Designing a minibinder against MopA

A lone histidine, perched at the end of a helix, is the only aromatic residue in this site on the molybdenum-pterin-binding protein MopA. Beside it lies a mostly helical surface of alanines, valines and leucines, edged with arginines. Our binder has 92 residues. All structures and effects described here come from computation, and none from experiment.

The target sequence, which may be one domain of the protein: MVGSGGSSRGRRLPVRSAQEAPLSAAPDTPRLHLRIELAPGRRLGPGKIALMEAIAAHGSISAAGRAMDMSYRRAWQLVEEINALFGKPLVDSKVGGRRGGGASLTPAGLVVVARYRAIERAAGDLTRQHLDALAAELPTGGPGDDGDASL

The starting binder: EEYAAAVVKVLLKDGGFSKKDVIDVPYSPKGPSSEKYKKAIKELKKLAKNPKFRKFRSMLKAIEKYAENDPDLALTMIEIILKLMLEHLESQ

Predicted starting complex, target first:
Amino acid sequence: MVGSGGSSRGRRLPVRSAQEAPLSAAPDTPRLHLRIELAPGRRLGPGKIALMEAIAAHGSISAAGRAMDMSYRRAWQLVEEINALFGKPLVDSKVGGRRGGGASLTPAGLVVVARYRAIERAAGDLTRQHLDALAAELPTGGPGDDGDASL
Amino acid sequence: EEYAAAVVKVLLKDGGFSKKDVIDVPYSPKGPSSEKYKKAIKELKKLAKNPKFRKFRSMLKAIEKYAENDPDLALTMIEIILKLMLEHLESQ
């Protein structure tokens, strides 16, 4: 199934320039998902970053896992991988106990998320024309063209 | 609360923390002491005094720690925190 053109959620958090610029594309699609191999076997991708952000927003690993439709066991596996990447903790999970207790990002964790998002943004901005050109080649008469539930 | 959400939305809009502003600012090797940047940090600190946002306090301290040497990173961190705060408010 070919994906339909992007649709915005009903709520927009990021502030756009007041200028109207080319108002054509929704900010959410087309979109890059980047996996960065920082060194052999040390990878940082959208899944780990999204989990870190969810932990920061929801205050626990179990709540973050639910928000991402992820089992508790898998969420903890990813936290262990995240905390192994740089030889220092990026997620602090000591609040409230081992199982579903409180959790937050360490200062280093926030830095890692911020640098990843800055890289992702820069790459998306630099390649916007190519991303839009690819999206323009998608079929228009197929499923989900009207932004219905097939999205 | 509704007050907090309104403040966050104003900071996102009037503070100029769009993707373009962050990318265009990096020419300055150190965070500018612009009034918008200082105002945004000041308002975030006020919001963090609210017990509802207590969990974001350590992240705000991180902004201060890194902002002096990497203004591009600091602006990105502010945008992330603002989006997370708004997501937190909307999940209540």

The binder works mainly through its fourth and fifth helices. From helix 4, M59, A62 and Y66 meet the target's L110, P107 and V111. From helix 5, L73, T76 and I80 cover the target's A114, while L84 reaches E53 and A57, next to that histidine, H58. The binder's D70 and E79 form salt bridges with R115 and R121.

Every mutation is in the binder, and each variant is compared with the template, the best design so far.

What happens with K to Q at position 19? Result: the mutation is computed to be neutral, and the template stays. The binder's placement changes, but neither side chain at this helix 2 position holds a lasting contact with the target, so the lost charge probably had little to do there.

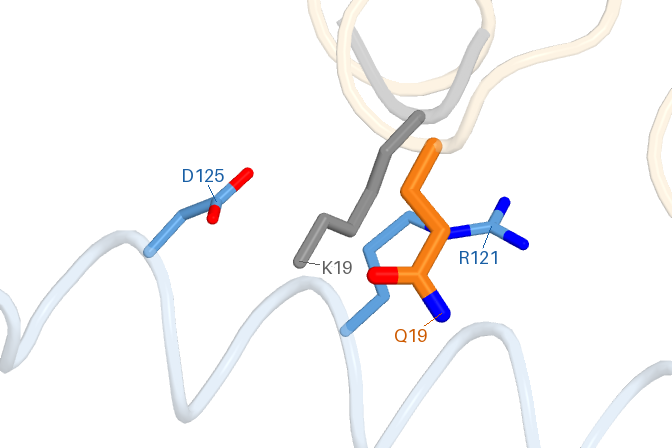
K to Q at position 19 with the target's R121 and D125, showing the old side chain in gray, the new one in orange and target residues in blue. Throughout, dashed lines are the polar contacts of just the one model drawn; the discussion ignores those that don't recur across predictions.

What about L to I at position 84? Result: this is computed to be favorable, and it becomes the template. Leucine lay against the target's E53 and A57, whereas isoleucine lies against A56 and A57. The binder resettles, bringing its M59 to L105 and its E87 to H58. A side chain that branches close to the backbone may fit better over these small alanines.

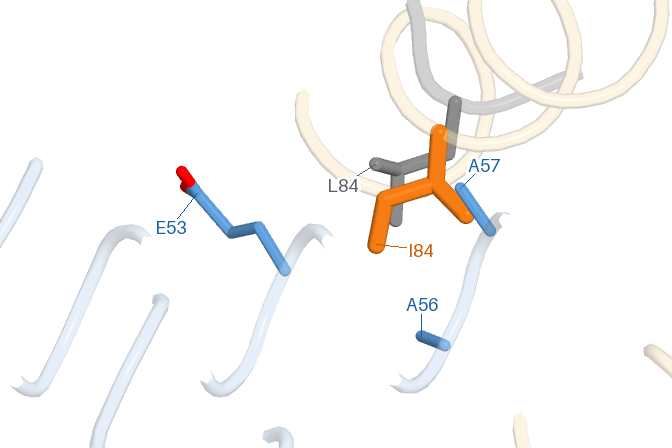
L to I at position 84, with the target's E53, A56 and A57.

How does the binder take Y to D at position 3 with M to F at position 77? Result: the pair is computed to be unfavorable and is dropped. Position 3, in helix 1, has no stable target contact either way. F77 meets L110 and A114, as the methionine did, but the binder moves: its T76 gains R117 and A118, while M59 loses L105. A rigid ring may fit less easily than flexible methionine, though the aspartate could also disturb the binder's own fold.

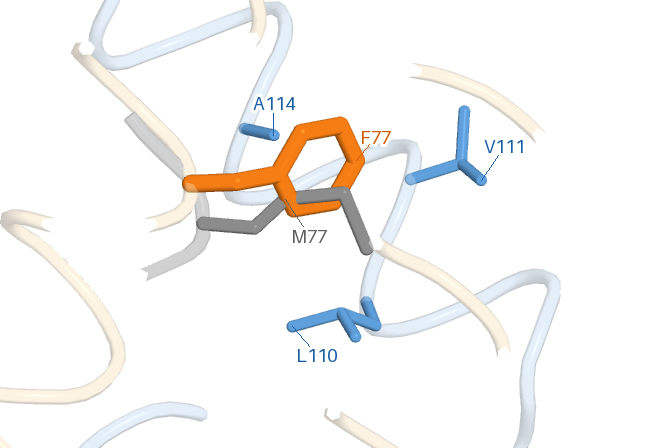
M to F at position 77, with the target's L110, V111 and A114.

What does E to T at position 87 do? Result: the computed effect is neutral, leaving the template in place. Threonine keeps the contact with the target's A57 but gives up the glutamate's packing and hydrogen bond with H58. In the adjusted pose, the binder's M59 reaches P107, and its K83 pairs with E53 while approaching the like-charged R117. These gains and losses may cancel.

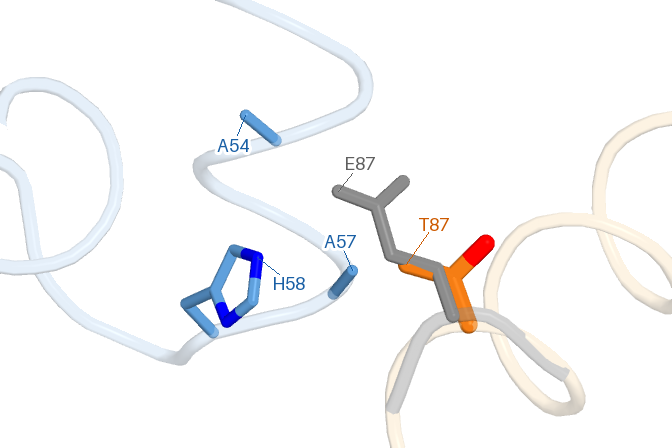
E to T at position 87, with the target's A54, A57 and H58.

How do M to F at position 59 and L to Y at position 73 fare? Result: together they are computed to be unfavorable, so neither is kept. F59 retains the methionine's partners, L105 and L110. Y73 retains the leucine's, A114 and R115, and adds a hydrogen bond to the backbone of V111. The binder shifts, perhaps to make room for the rings, but the contacts alone do not explain the decline.

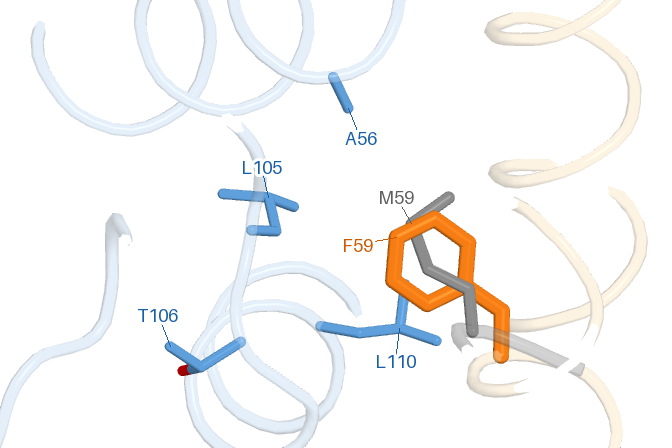
M to F at position 59, with the target's A56, L105, T106 and L110.

And D to Y at position 21 with P to W at position 26? Result: the computation finds no real difference, and the template stands. Position 21, in helix 2, stays clear of the target. In the following loop, proline only grazed R121, and tryptophan finds no lasting partner. The pose moves, but neither large side chain joins the interface.

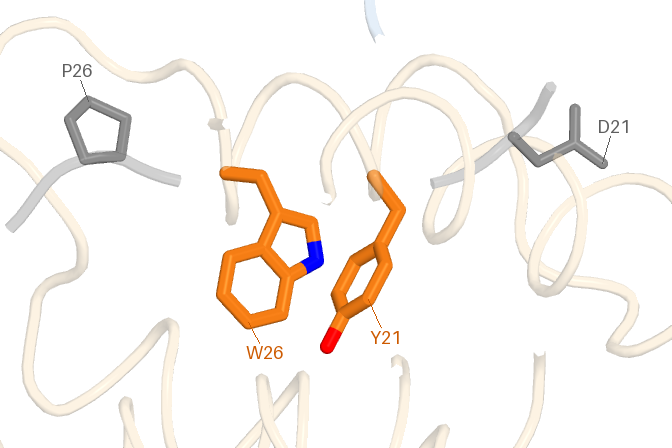
P to W at position 26 and D to Y at position 21, with the old binder overlaid on the new pose and no target residue near enough to draw.

What comes of K to Q at position 20 with I to V at position 80? Result: this variant is computed to be favorable and takes over as the template. Position 20 has no consistent target contact before or after. At position 80, the smaller valine keeps V113 and R117 and trades A114 for L110, while the binder's T76 gains A118. Trimming the side chain may let helix 5 nestle more snugly, although the two mutations are not tested separately.

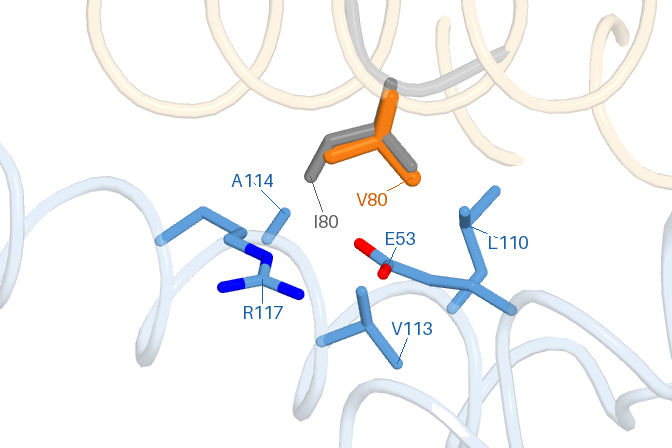
I to V at position 80, with the target's E53, L110, V113, A114 and R117.

What follows from Y to M at position 27 with E to Q at position 87? Result: the pair is computed to be neutral and is not carried forward. Loop position 27 remains out of contact. Like threonine earlier, Q87 keeps A57 and lets go of H58, and again the binder's K83 bridges to E53 while nearing R117. The hydrogen bond to H58 seems replaceable.

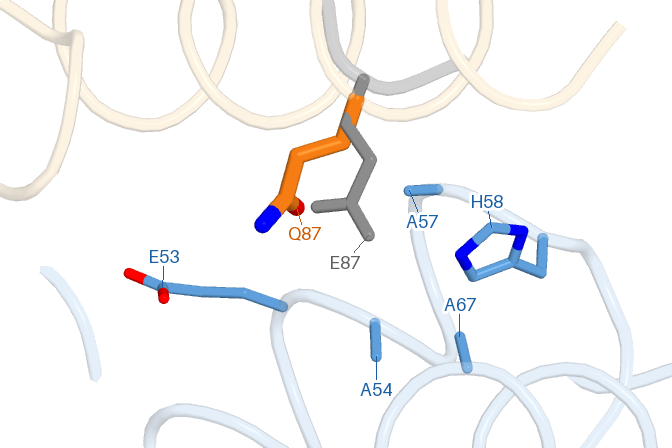
E to Q at position 87, with the target's E53, A57 and H58 among the residues drawn.

What is the effect of K to M at position 55 with E to D at position 79? Result: it is computed to be neither favorable nor unfavorable, so the template holds. By now K55, in helix 4, only brushes the target from A56 to G59, and methionine makes no persistent contact. Despite some movement of the binder, D79 preserves the salt bridge to R121, suggesting that either acid will serve.

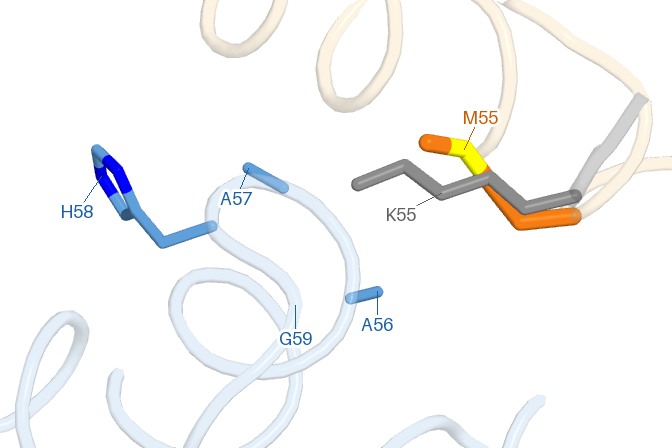
K to M at position 55, with the target's A56, A57, H58 and G59.

How about V to H at position 22 with K to L at position 55? Result: the computed standing is about level, and the template is unchanged. Valine had no regular partner, while histidine rests against the target's R121 and hydrogen bonds to it. L55 merely skims A56. The new bond brings no evident net gain, perhaps because exposed polar groups are already well served by water.

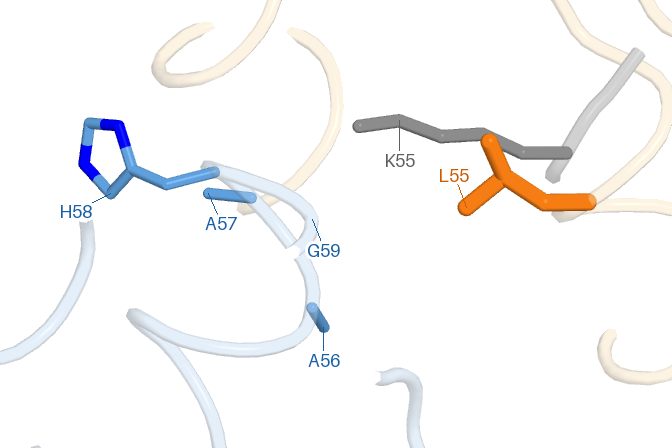
K to L at position 55, with the target's A56, A57, H58 and G59.

Where do A to T at position 62 and I to T at position 84 lead? Result: the combination is computed to be favorable, giving a new template. T62 keeps the alanine's contact with P107 and extends to L110. T84 covers E53, A56 and A57, as isoleucine did in the preceding template. Threonine may fill spare room at 62 and offer a branched but more polar shape beside E53, though the credit cannot be divided.

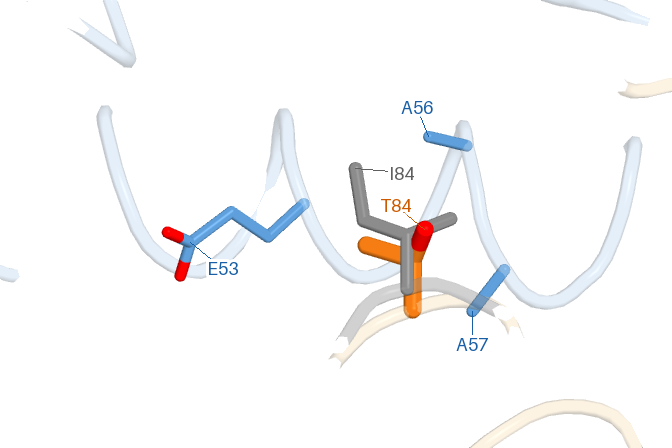
I to T at position 84, with the target's E53, A56 and A57.

What of D to P at position 70 with S to N at position 91? Result: these are computed to be strongly unfavorable and are discarded. Proline, in the loop before helix 5, replaces the salt bridge to R115 with a glancing touch. N91 leans on H58, which serine hardly reached. The binder's T76 gains R117, but its I81 loses L110. The missing charge, a constrained loop or the asparagine could each contribute.

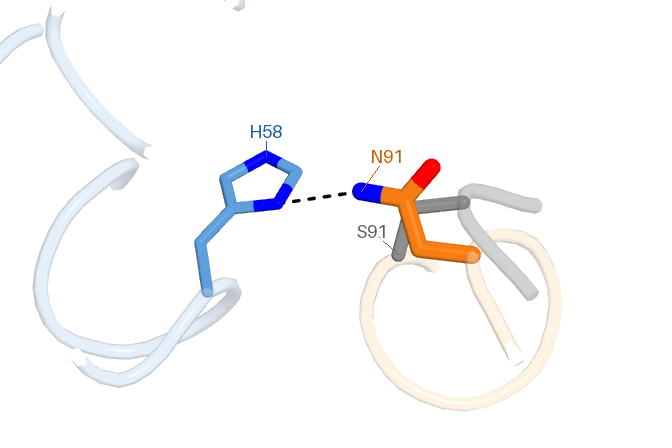
S to N at position 91, with the target's H58.

What happens with L to V at position 73 and V to T at position 80? Result: the variant is computed to be markedly unfavorable, and the template remains. The shorter V73 keeps R115 but loses A114, and T80 exchanges V113 for L110. As the binder moves, its T62 leaves P107 and its T84 leaves E53. Shortening one hydrophobic side chain while putting a hydroxyl into a nonpolar patch plausibly loosens the fit.

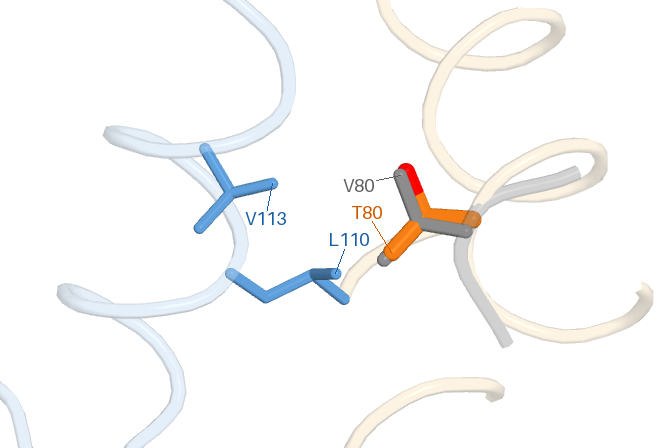
V to T at position 80, with the target's L110 and V113 and the old binder overlaid on the new pose.

How do M to Y at position 59 and I to V at position 81 turn out? Result: the pair is computed to be favorable and is adopted as the template. Y59 keeps L105 and L110, adds A56 and hydrogen bonds to the backbone of L105. V81 still touches L110, now joined by the binder's V80. Phenylalanine made no such bond at 59, so the hydroxyl may matter, but the accompanying mutations differ. The binder's D70 also loses its salt bridge to R115, which suggests that this loss alone does not explain the proline variant.

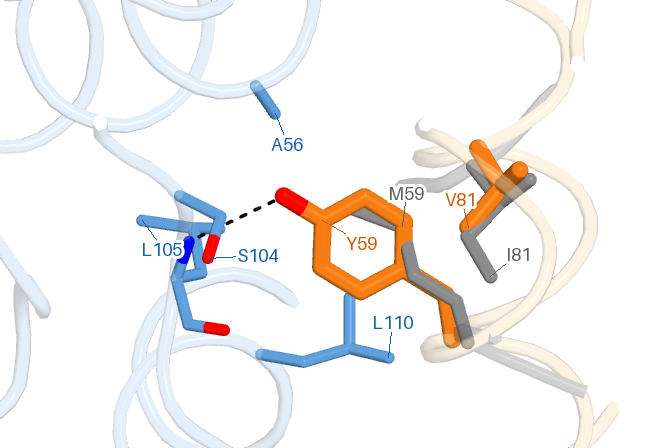
M to Y at position 59 and I to V at position 81, with the target's A56, S104, L105 and L110 and the old binder overlaid on the new pose.

What about K to R at position 55 with L to K at position 73? Result: this is computed to be highly unfavorable, and both are set aside. Where lysine only brushed G59, R55 lies against H58 and G59 and hydrogen bonds to the backbone of A57. K73, however, gives up the leucine's packing with A114 and R115 and puts a positive charge near R115. That repulsion and lost packing are likely costs, even though the displaced binder no longer holds K83 near R121.

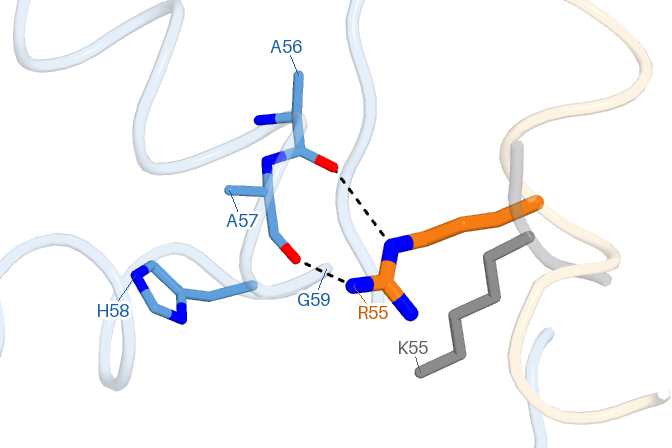
K to R at position 55, with the target's A56, A57, H58 and G59.

The best design overall carries Q20, Y59, T62, V80, V81 and T84. It is computed to be far more favorable than the start, with a confidently predicted interface.

Its sequence: EEYAAAVVKVLLKDGGFSKQDVIDVPYSPKGPSSEKYKKAIKELKKLAKNPKFRKFRSYLKTIEKYAENDPDLALTMIEVVLKTMLEHLESQ

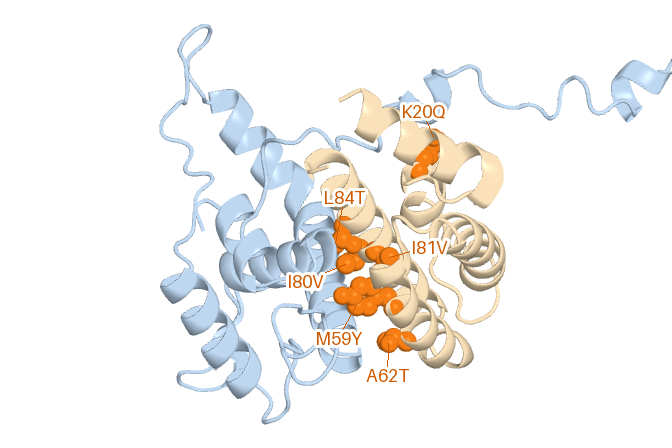
The final complex, with the target in pale blue, the binder in pale orange and side chains that differ from the start as orange spheres.

For this target, the predictions favor close, mostly nonpolar packing around L110, supplied by the binder's Y59, T62, M77, V80 and V81, with Y66 on V111 and T76 on A114. They favor a tyrosine at 59 that can reach the backbone of L105, and compact, branched side chains at 62, 80, 81 and 84. Leucine is the preferred residue at 73, over A114 and R115, since tyrosine, valine and lysine each appear only in unfavorable pairs.

At the edges, either acid at 79 can pair with R121, H88 bonds to the backbone of A57, and position 87 tolerates different polar residues. Extra hydrogen bonds are no guarantee of a predicted gain. With the caveat that each was tried alongside another mutation, the predictions argue against positive charge at 73, proline at 70, phenylalanine at 77 and a polar side chain at 80.